Biochemist: What is the target, and where does the binder sit on it?

Structural biologist: It is a YlbF family regulator from a Bacillota bacterium, possibly just one domain of it. The site is mostly helical, with loops at its edges, and the binder is an antibody Fv. All structures and effects here come from a prediction model and may not reflect real binding.

Biochemist: The target sequence is MASVDREAIQTLIKEMDHLLSLRQGFVSEYRAWRANAVERVAAATDEETAKEFERQGPRDTPINRQHRVHNYRQTLVAQIRFLNQILEENP

The starting design is VH: EVQLVESGPALVKPTQTLTLTCSFSGFSLSTFDVGVSWIRQPPGKALEWLALISDGYDSDYITYSSSLKTRLTISKDTSKSQVVLTMTNMDPVDTATYYCARLLRLSAGYYYSFDLWGRGTLVTVSS VL: QPVLTQPPSASGTPGQRVTISCSGSSSKIGSLDISWYQQVPGTAPKLLIYGNNRRPSGVPDRFSGSKSATSASLAISGLQSEDEADYYCAAYELPNEYITVFGGGTKLTVL

Predicted complex (target, then binder):
């Protein structure tokens, strides 16, 4: 990985923490945020790292709204852990 | 002070339904990053996870041990700061100390752990 | 549903380093979050290690954790008499349903 834009990664993590704190509007806010998240990771790192970021989280198909919200939250958790590892590896 | 305290009967007869209450203080179950589990331990034996309840956004998110799920019901009452476990058709093999424990996801590390345990309550199932 | 296997017992003398293993029934333990709990007889379990190798505040640095693709280990250096306890590994399977599995436990005796 050539160079890492740590500030961009830290900004992404803060936005994702905010999404996890939402008490209403979570699905719409998450979908809006997600629309360019992979592109932002690629710009901050590289295309291979962005693909691995996109692969984080549950792979099963949700069967109802509760299952979908759960999977979105778990995707955010896994992706935050992934980005924190990048920060730890690139001080 | 952050704590959990288990309460319920010390003695249950076979076939009866056990109801256990976990009263907690110093934290809330209304956020994504906190859950409460029940875990039991028969005398001299290993810990066994039973159930988890956490915030599911629209409704409670609940999971059960696959081997016991037909016998278990977990619920919470946030106004009373309580989690309740019900276990049907008790048998002498269910004699154990029952713990409630907080499952915490730390935002900085996003690692799940049972960081806080109640002292446990012994339930004996005997005729 | 993974099964976590621990040796039923371990022992050491004061000052020694002791290692307790935790292995999965499948080769997939590497993708799980492993935590370790200490249980002094007659008391509730206490969190010792989380996130495979992280120590909560108040746990001495002579306790350390590690994980490979197939197993996890708890190491206790500078063994002390108060370390005599039961030790449990536990796995939390992300992204599945918050299911926790405990190992069978290891009784550590300090000679």
């Amino acid at each position: 990985m050539a160079s890492v834009d740590r500030e961009a990664i830290q900004t992404l993590i803060k936005e994702m923490d905010h999404l996890l704190s939402l008490r209403q509007g979570f699905v719409s806010e998450y979908r809006a945020w997600r629309a360019n998240a992979v592109e932002r990771v690629a710009a901050a790192t590289d295309e291979e790292t962005a693909k691995e970021f996109e692969r984080q989280g549950p792979r099963d198909t949700p069967i109802n709204r509760q299952h979908r919200v759960h999977n979105y939250r778990q995707t955010l958790v896994a992706q935050i852990r992934f980005l924190n590892q990048i920060l730890e590896e690139n001080p | 002070e952050v704590q959990l305290v288990e309460s319920g009967p010390a003695l249950v007869k076979p076939t009866q339904t056990l109801t256990l209450t976990c009263s907690f203080s110093g934290f809330s179950l209304s956020t994504f990053d906190v859950g409460v589990s029940w875990i039991r331990q028969p005398p001299g034996k290993a810990l066994e996870w039973l159930a988890l309840i956490s915030d599911g956004y629209d409704s409670d998110y609940i999971t059960y041990s696959s081997s016991l799920k037909t016998r278990l019901t977990i619920s919470k009452d946030t106004s009373k700061s309580q989690v309740v476990l019900t276990m049907t058709n008790m048998d002498p093999v269910d004699t154990a100390t029952y713990y409630c424990a907080r499952l915490l996801r730390l935002s900085a590390g996003y690692y799940y752990s049972f960081d806080l345990w109640g002292r446990g309550t012994l339930v004996t199932v005997s005729s | 549903q993974p099964v976590l296997t621990q040796p039923p017992s371990a022992s050491g003398t004061p000052g020694q380093r002791v290692t307790i293993s935790c292995s999965g029934s499948s080769s997939k333990i590497g993708s799980l979050d492993i935590s370790w709990y200490q249980q002094v007889p007659g008391t509730a379990p206490k969190l010792l290690i989380y996130g495979n190798n992280r120590r909560p505040s108040g746990v001495p640095d002579r306790f350390s954790g590690s994980k490979s693709a197939t197993s996890a280990s708890l190491a206790i250096s500078g063994l002390q008499s108060e370390d005599e306890a039961d030790y449990y590994c536990a796995a939390y399977e992300l992204p599945n349903e918050y299911i926790t599995v405990f190992g069978g436990g290891t009784k550590l005796t300090v000679l």

How do we name the residues?

Structural biologist: H: and L: mark the binder's heavy and light chains, and unprefixed residues are the target's. Numbering is sequential along each chain. Every trial is made on the best design so far and compared with it.

Biochemist: What's the binding verdict on H:F32E?

Structural biologist: Unfavorable, with much weaker binding predicted. In CDR-H1, H:F32 rests against L20, R73 and V77. With glutamate there, the model cannot place the antibody with confidence. Burying a charge beside leucine and valine probably costs more than the nearby arginine can repay.

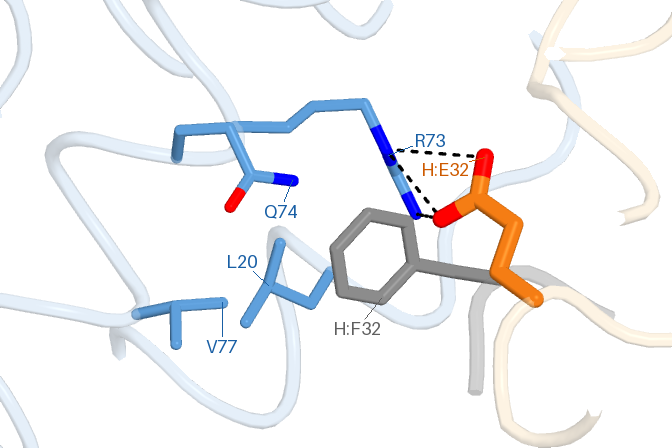
H:F32E beside target L20, R73, Q74 and V77, with the old side chain gray, the new one orange and target residues blue. Each close-up shows one of several predicted models, with close polar atoms joined by dashes; only those that persist from model to model count as bonds in the text.

Biochemist: Evaluate the effect of H:Y112F together with L:Y98R.

Structural biologist: Predicted affinity increases. Both tyrosines, in CDR-H3 and CDR-L3, hydrogen-bond to Q74, and L:Y98 also lies against H70 and Q74. Neither replacement keeps a steady hold on the target, so the contacts don't explain the gain, and neither mutation can be credited alone. Both are carried forward.

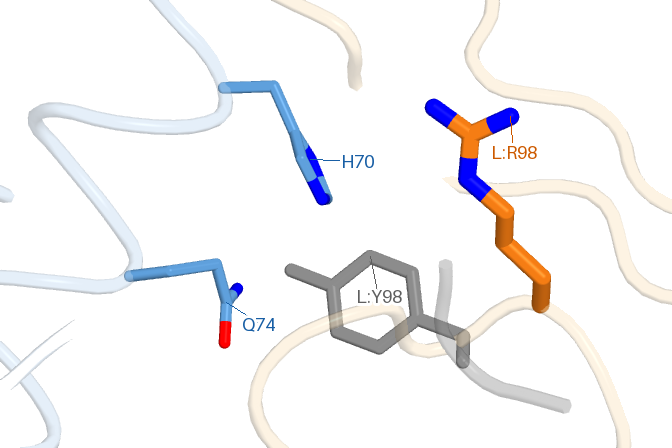
L:Y98R with target H70 and Q74.

Biochemist: Does H:F32L cost us anything?

Structural biologist: Yes, a great deal of predicted binding is lost, and no reliable complex emerges. Leucine is still hydrophobic, so that property alone seems insufficient. A broad, flat ring may be better at spanning L20, V77 and the side chain of R73.

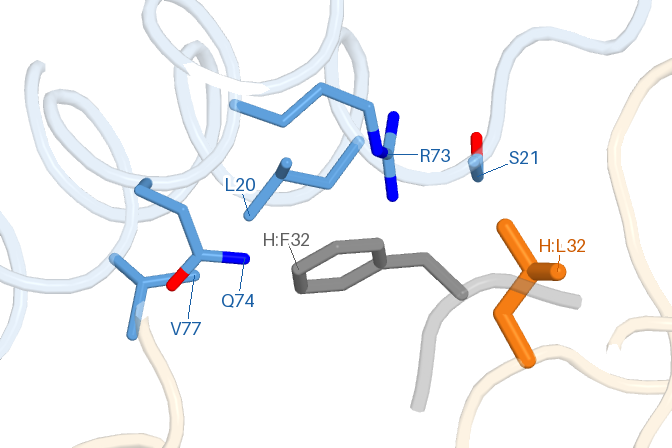
H:F32L among target L20, S21, R73, Q74 and V77.

Biochemist: Which direction does binding move with H:Y57E plus H:D60H?

Structural biologist: Sharply downward in the prediction. In CDR-H2, H:Y57 nestles among R23, Q24, F26, V69 and R73 and hydrogen-bonds to the backbone of G25 and F26, while the H:D60 backbone bonds to Q66. The variant has no dependable binding position. I suspect the loss of the well-enclosed tyrosine, but this pair cannot separate the causes.

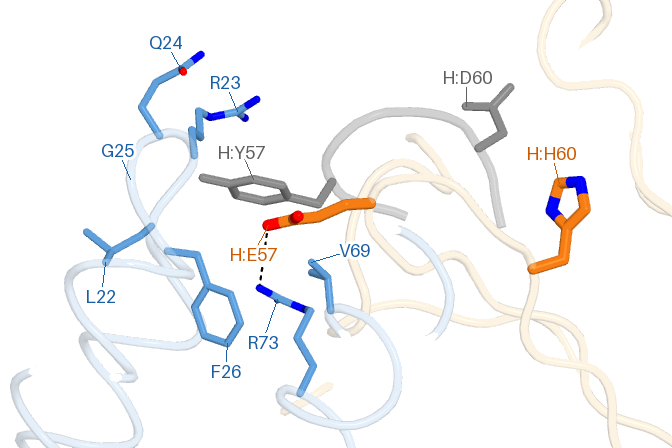
H:Y57E and H:D60H, with target L22 through F26, V69 and R73.

Biochemist: Does the L:P95I variant bind less or more avidly than the best design so far?

Structural biologist: Far more avidly, the model predicts. This CDR-L3 proline only grazes P58, H70 and Q74. Isoleucine settles against G57, P58 and A78, and both its backbone and that of L:L94 now hydrogen-bond to Q74. The branched side chain probably fills that nonpolar patch better, and removing proline may let the loop adjust.

The gain comes despite H:F32 leaving L20, H:D58 no longer packing against R65, and H:Y61 losing its hydrogen bond to H70. We keep L:P95I.

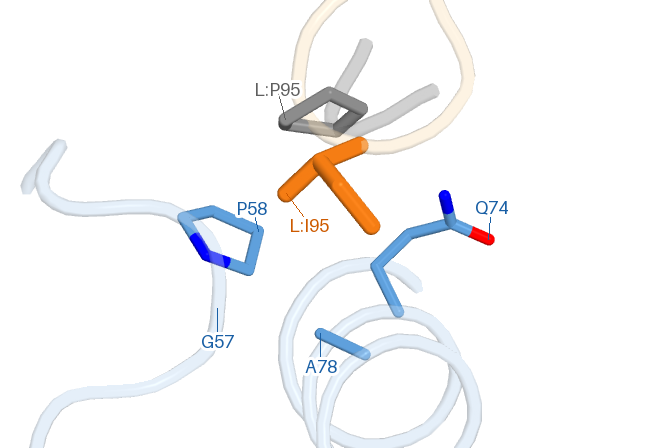
L:P95I with target G57, P58, Q74 and A78.

Biochemist: And H:Y57D, good idea or bad idea?

Structural biologist: Bad idea by the prediction; binding drops steeply, and the antibody's placement becomes uncertain. Aspartate is too short to reproduce the ring's packing and its hydrogen bonds to the backbone of Q24, G25 and F26. Despite the flanking R23 and R73, this pocket seems to favor tyrosine's shape over a negative charge.

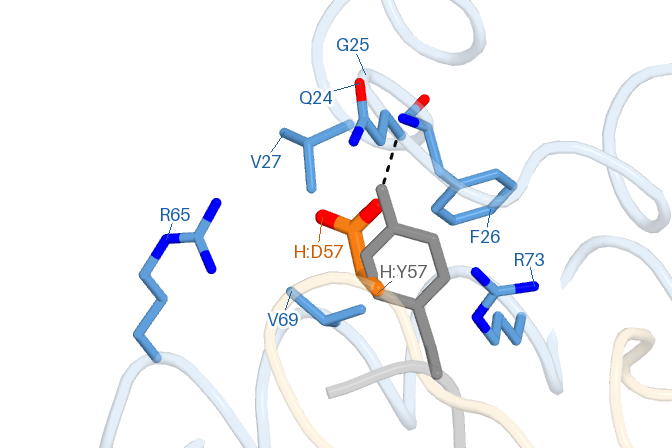
H:Y57D near target Q24 through V27, R65, V69 and R73.

Biochemist: What's the verdict on H:Y110F combined with L:I95P?

Structural biologist: Unfavorable, with far weaker binding expected. In CDR-H3, phenylalanine retains the tyrosine's packing on L20, V77, I80 and R81, trading a hydrogen bond to D17 for a backbone bond to R81. The restored proline still touches G57 and P58 and bonds to Q74, but misses A78, and L:L94 lets go of Q74 and V77. The earlier gain from isoleucine makes the reversal the likelier cause.

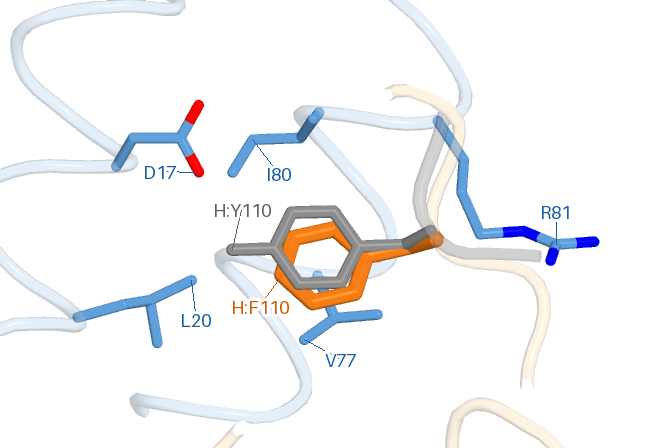
H:Y110F with target D17, L20, V77, I80 and R81.

Biochemist: How does H:Y110K with L:R54N affect affinity?

Structural biologist: Computed affinity decreases greatly, with no trustworthy complex to inspect. The pair removes both the H:Y110 ring and the salt bridge from L:R54, in CDR-L2, to E88. Lysine would bring a positive charge to a largely hydrophobic patch beside R81, a plausible mismatch, though either mutation could contribute.

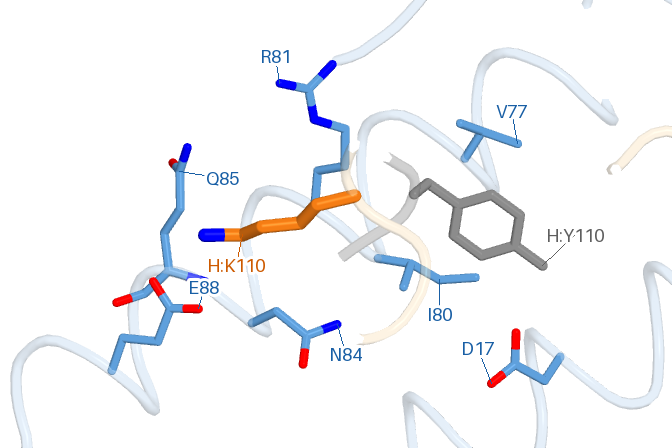
H:Y110K laid onto the earlier design's pose, near target D17, V77, I80, R81, N84, Q85 and E88.

Biochemist: Is there any cost to L:L94K?

Structural biologist: Yes, predicted binding falls heavily. This CDR-L3 leucine leans on V77 and R81 while its backbone bonds to Q74. With lysine, the model finds no convincing arrangement. It likely covers the valine less well, and its charge may repel R81.

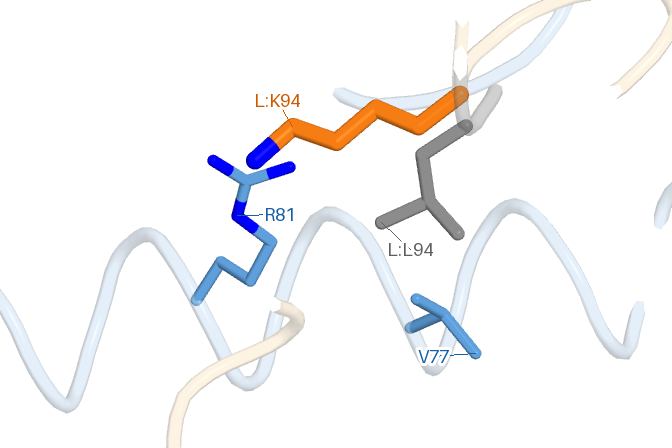
L:L94K laid onto the earlier design's pose, beside target V77 and R81.

Biochemist: Which way does binding move with H:Y61G?

Structural biologist: A long way downward, as modelled. H:Y61 in CDR-H2 lies against H70, and the glycine variant cannot be positioned reliably. Glycine offers the histidine no side chain and may also loosen the loop. Even a residue with a modest footprint can apparently matter greatly.

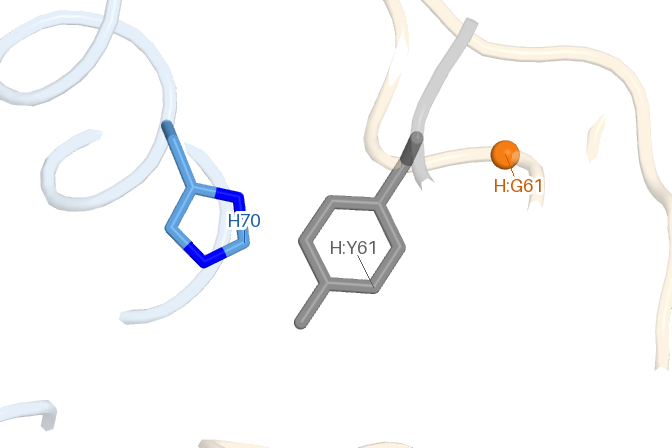
H:Y61G with target H70.

Biochemist: With H:Y110F alone, is binding less or more avid?

Structural biologist: About equally avid in the prediction. The hydrogen bond to D17 goes, but the ring stays on L20, V77 and I80, and the contact with R81 shifts from packing to a backbone hydrogen bond. The hydroxyl looks dispensable, which points to L:I95P as the main cause of the loss when the two are paired. With no gain, tyrosine stays.

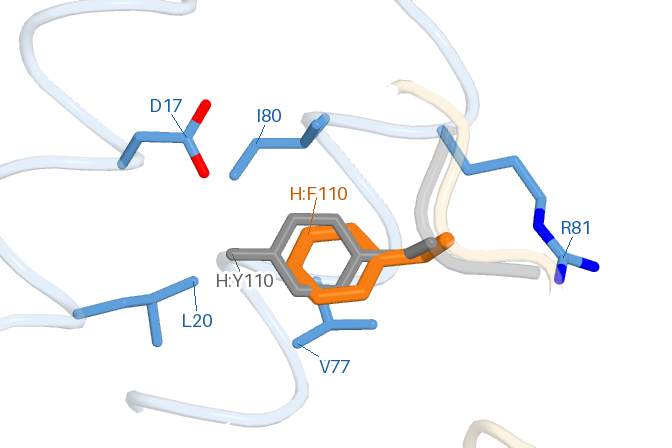
H:Y110F beside target D17, L20, V77, I80 and R81.

Biochemist: Good idea or bad idea, L:R54G?

Structural biologist: Neither, really; predicted binding holds steady. The salt bridge to E88 disappears, as do the packing of H:Y57 on R73 and a backbone bond from H:A108 to N84. A salt bridge at the rim may be worth little because water competes for both charges. This also shifts suspicion toward lysine in the H:Y110K and L:R54N pair. We retain the arginine.

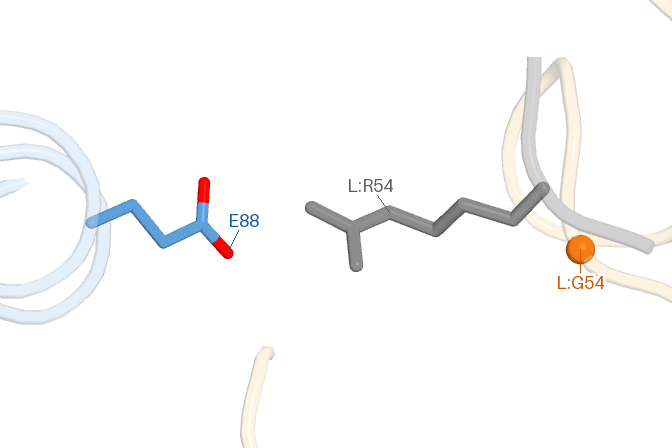
L:R54G with target E88.

Biochemist: What's the binding verdict on H:Y61N with H:Y110Q?

Structural biologist: Strongly unfavorable in the model, which no longer settles on a complex. Polar amides replace the ring on H70 and the ring on L20, V77, I80 and R81. They can hydrogen-bond but probably cannot cover the same surface. How the loss divides between them is unknown.

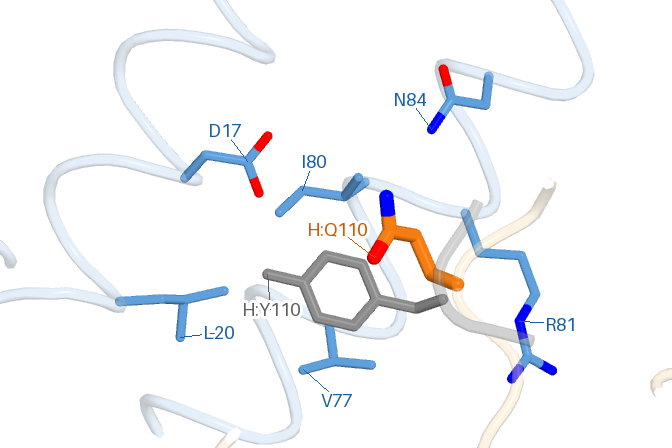
H:Y110Q among target D17, L20, V77, I80, R81 and N84.

Biochemist: Evaluate the effect of H:Y110R on affinity.

Structural biologist: Expected affinity decreases sharply, and the binding position is left in doubt. Arginine could in principle pair with D17, but it would place a charge over L20, V77 and I80, close to R81. Since phenylalanine is tolerated, the aromatic ring seems to be what counts.

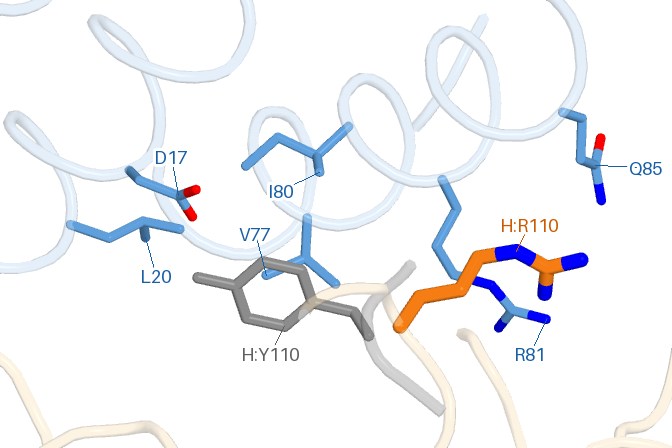
H:Y110R laid onto the earlier design's pose, near target D17, L20, V77, I80, R81 and Q85.

Biochemist: Does H:S30E together with H:F32L cost us anything?

Structural biologist: Yes, predicted binding is lost, though less drastically than with H:F32L on the earlier design. In CDR-H1, H:E30 keeps the serine's backbone bond to R23, while H:L32 touches L20 in place of R73 and V77. H:D55 loses its salt bridge and backbone bond to R73, and H:Y110 its bond to D17. New hydrogen bonds from H:G56 to R23 and H:Y111 to Q85 apparently don't compensate. This fits a preference for phenylalanine, although the glutamate's share is not isolated.

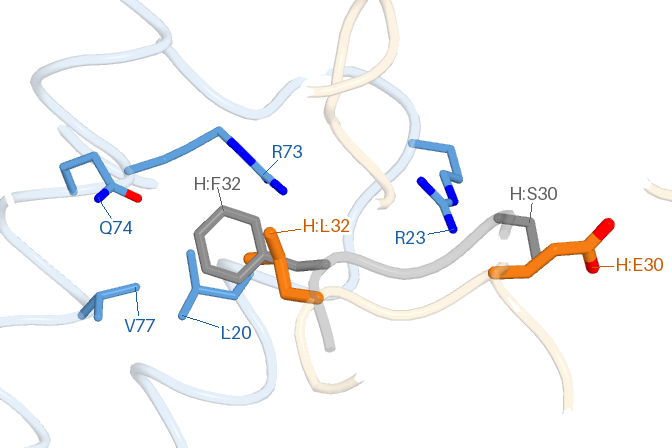
H:F32L and H:S30E, with target L20, R23, R73, Q74 and V77.

Biochemist: Which direction does binding move with H:G109W?

Structural biologist: Upward, the model says. This CDR-H3 glycine offers only a backbone hydrogen bond to R81. Tryptophan preserves it and lays its ring along N84, Q85 and E88, while H:F32 regains L20. The added packing seems to outweigh the loss of two salt bridges, H:R105 to D17 and L:R54 to E88. The mutation is kept.

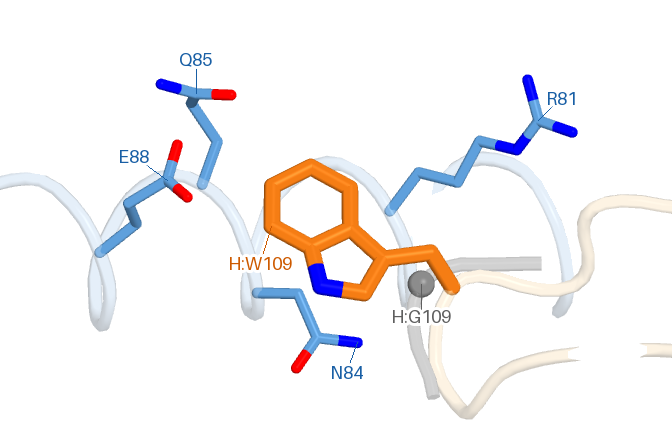
H:G109W with target R81, N84, Q85 and E88.

Biochemist: Which design comes out best overall?

Structural biologist: The one carrying H:Y112F, L:Y98R, L:P95I and H:G109W. Its interface is confidently modelled, and it is predicted to bind far better than the starting design.

Its sequence is VH: EVQLVESGPALVKPTQTLTLTCSFSGFSLSTFDVGVSWIRQPPGKALEWLALISDGYDSDYITYSSSLKTRLTISKDTSKSQVVLTMTNMDPVDTATYYCARLLRLSAWYYFSFDLWGRGTLVTVSS VL: QPVLTQPPSASGTPGQRVTISCSGSSSKIGSLDISWYQQVPGTAPKLLIYGNNRRPSGVPDRFSGSKSATSASLAISGLQSEDEADYYCAAYELINERITVFGGGTKLTVL

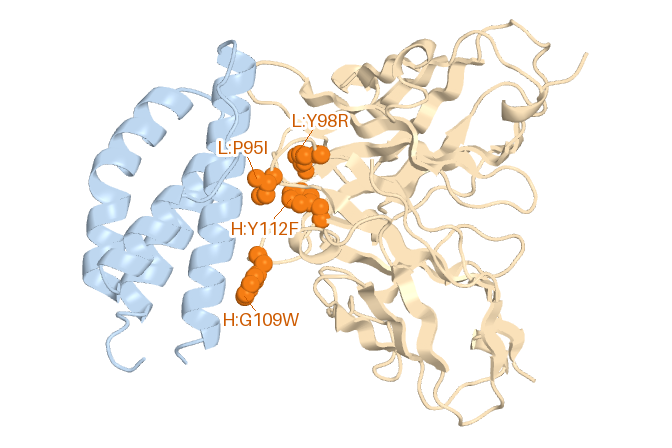
The whole final complex, with the target pale blue, the binder pale orange and side chains that differ from the start as orange spheres.

Biochemist: So what does this target want from a binder?

Structural biologist: The predictions favor aromatic and hydrophobic packing along its helices. That means phenylalanine at H:32 over L20, R73 and V77, tyrosine at H:57 against R23 through F26, and tyrosine at H:61 on H70. H:110 takes tyrosine or phenylalanine over L20, V77 and I80, and tryptophan at H:109 extends the coverage to N84, Q85 and E88.

In the light chain, they favor leucine at L:94 on V77 and isoleucine at L:95 against G57, P58 and A78. H:F112 and L:R98 are supported only as a pair. Salt bridges from H:D55 to R73, H:D58 to R65 and L:D33 to R81 remain but are untested directly, whereas the one to E88 appears expendable.

The predictions argue against shrinking the key rings, restoring proline at L:95, or putting a charge at H:32, H:57, H:110 or L:94, even where an opposite charge lies close by on the target.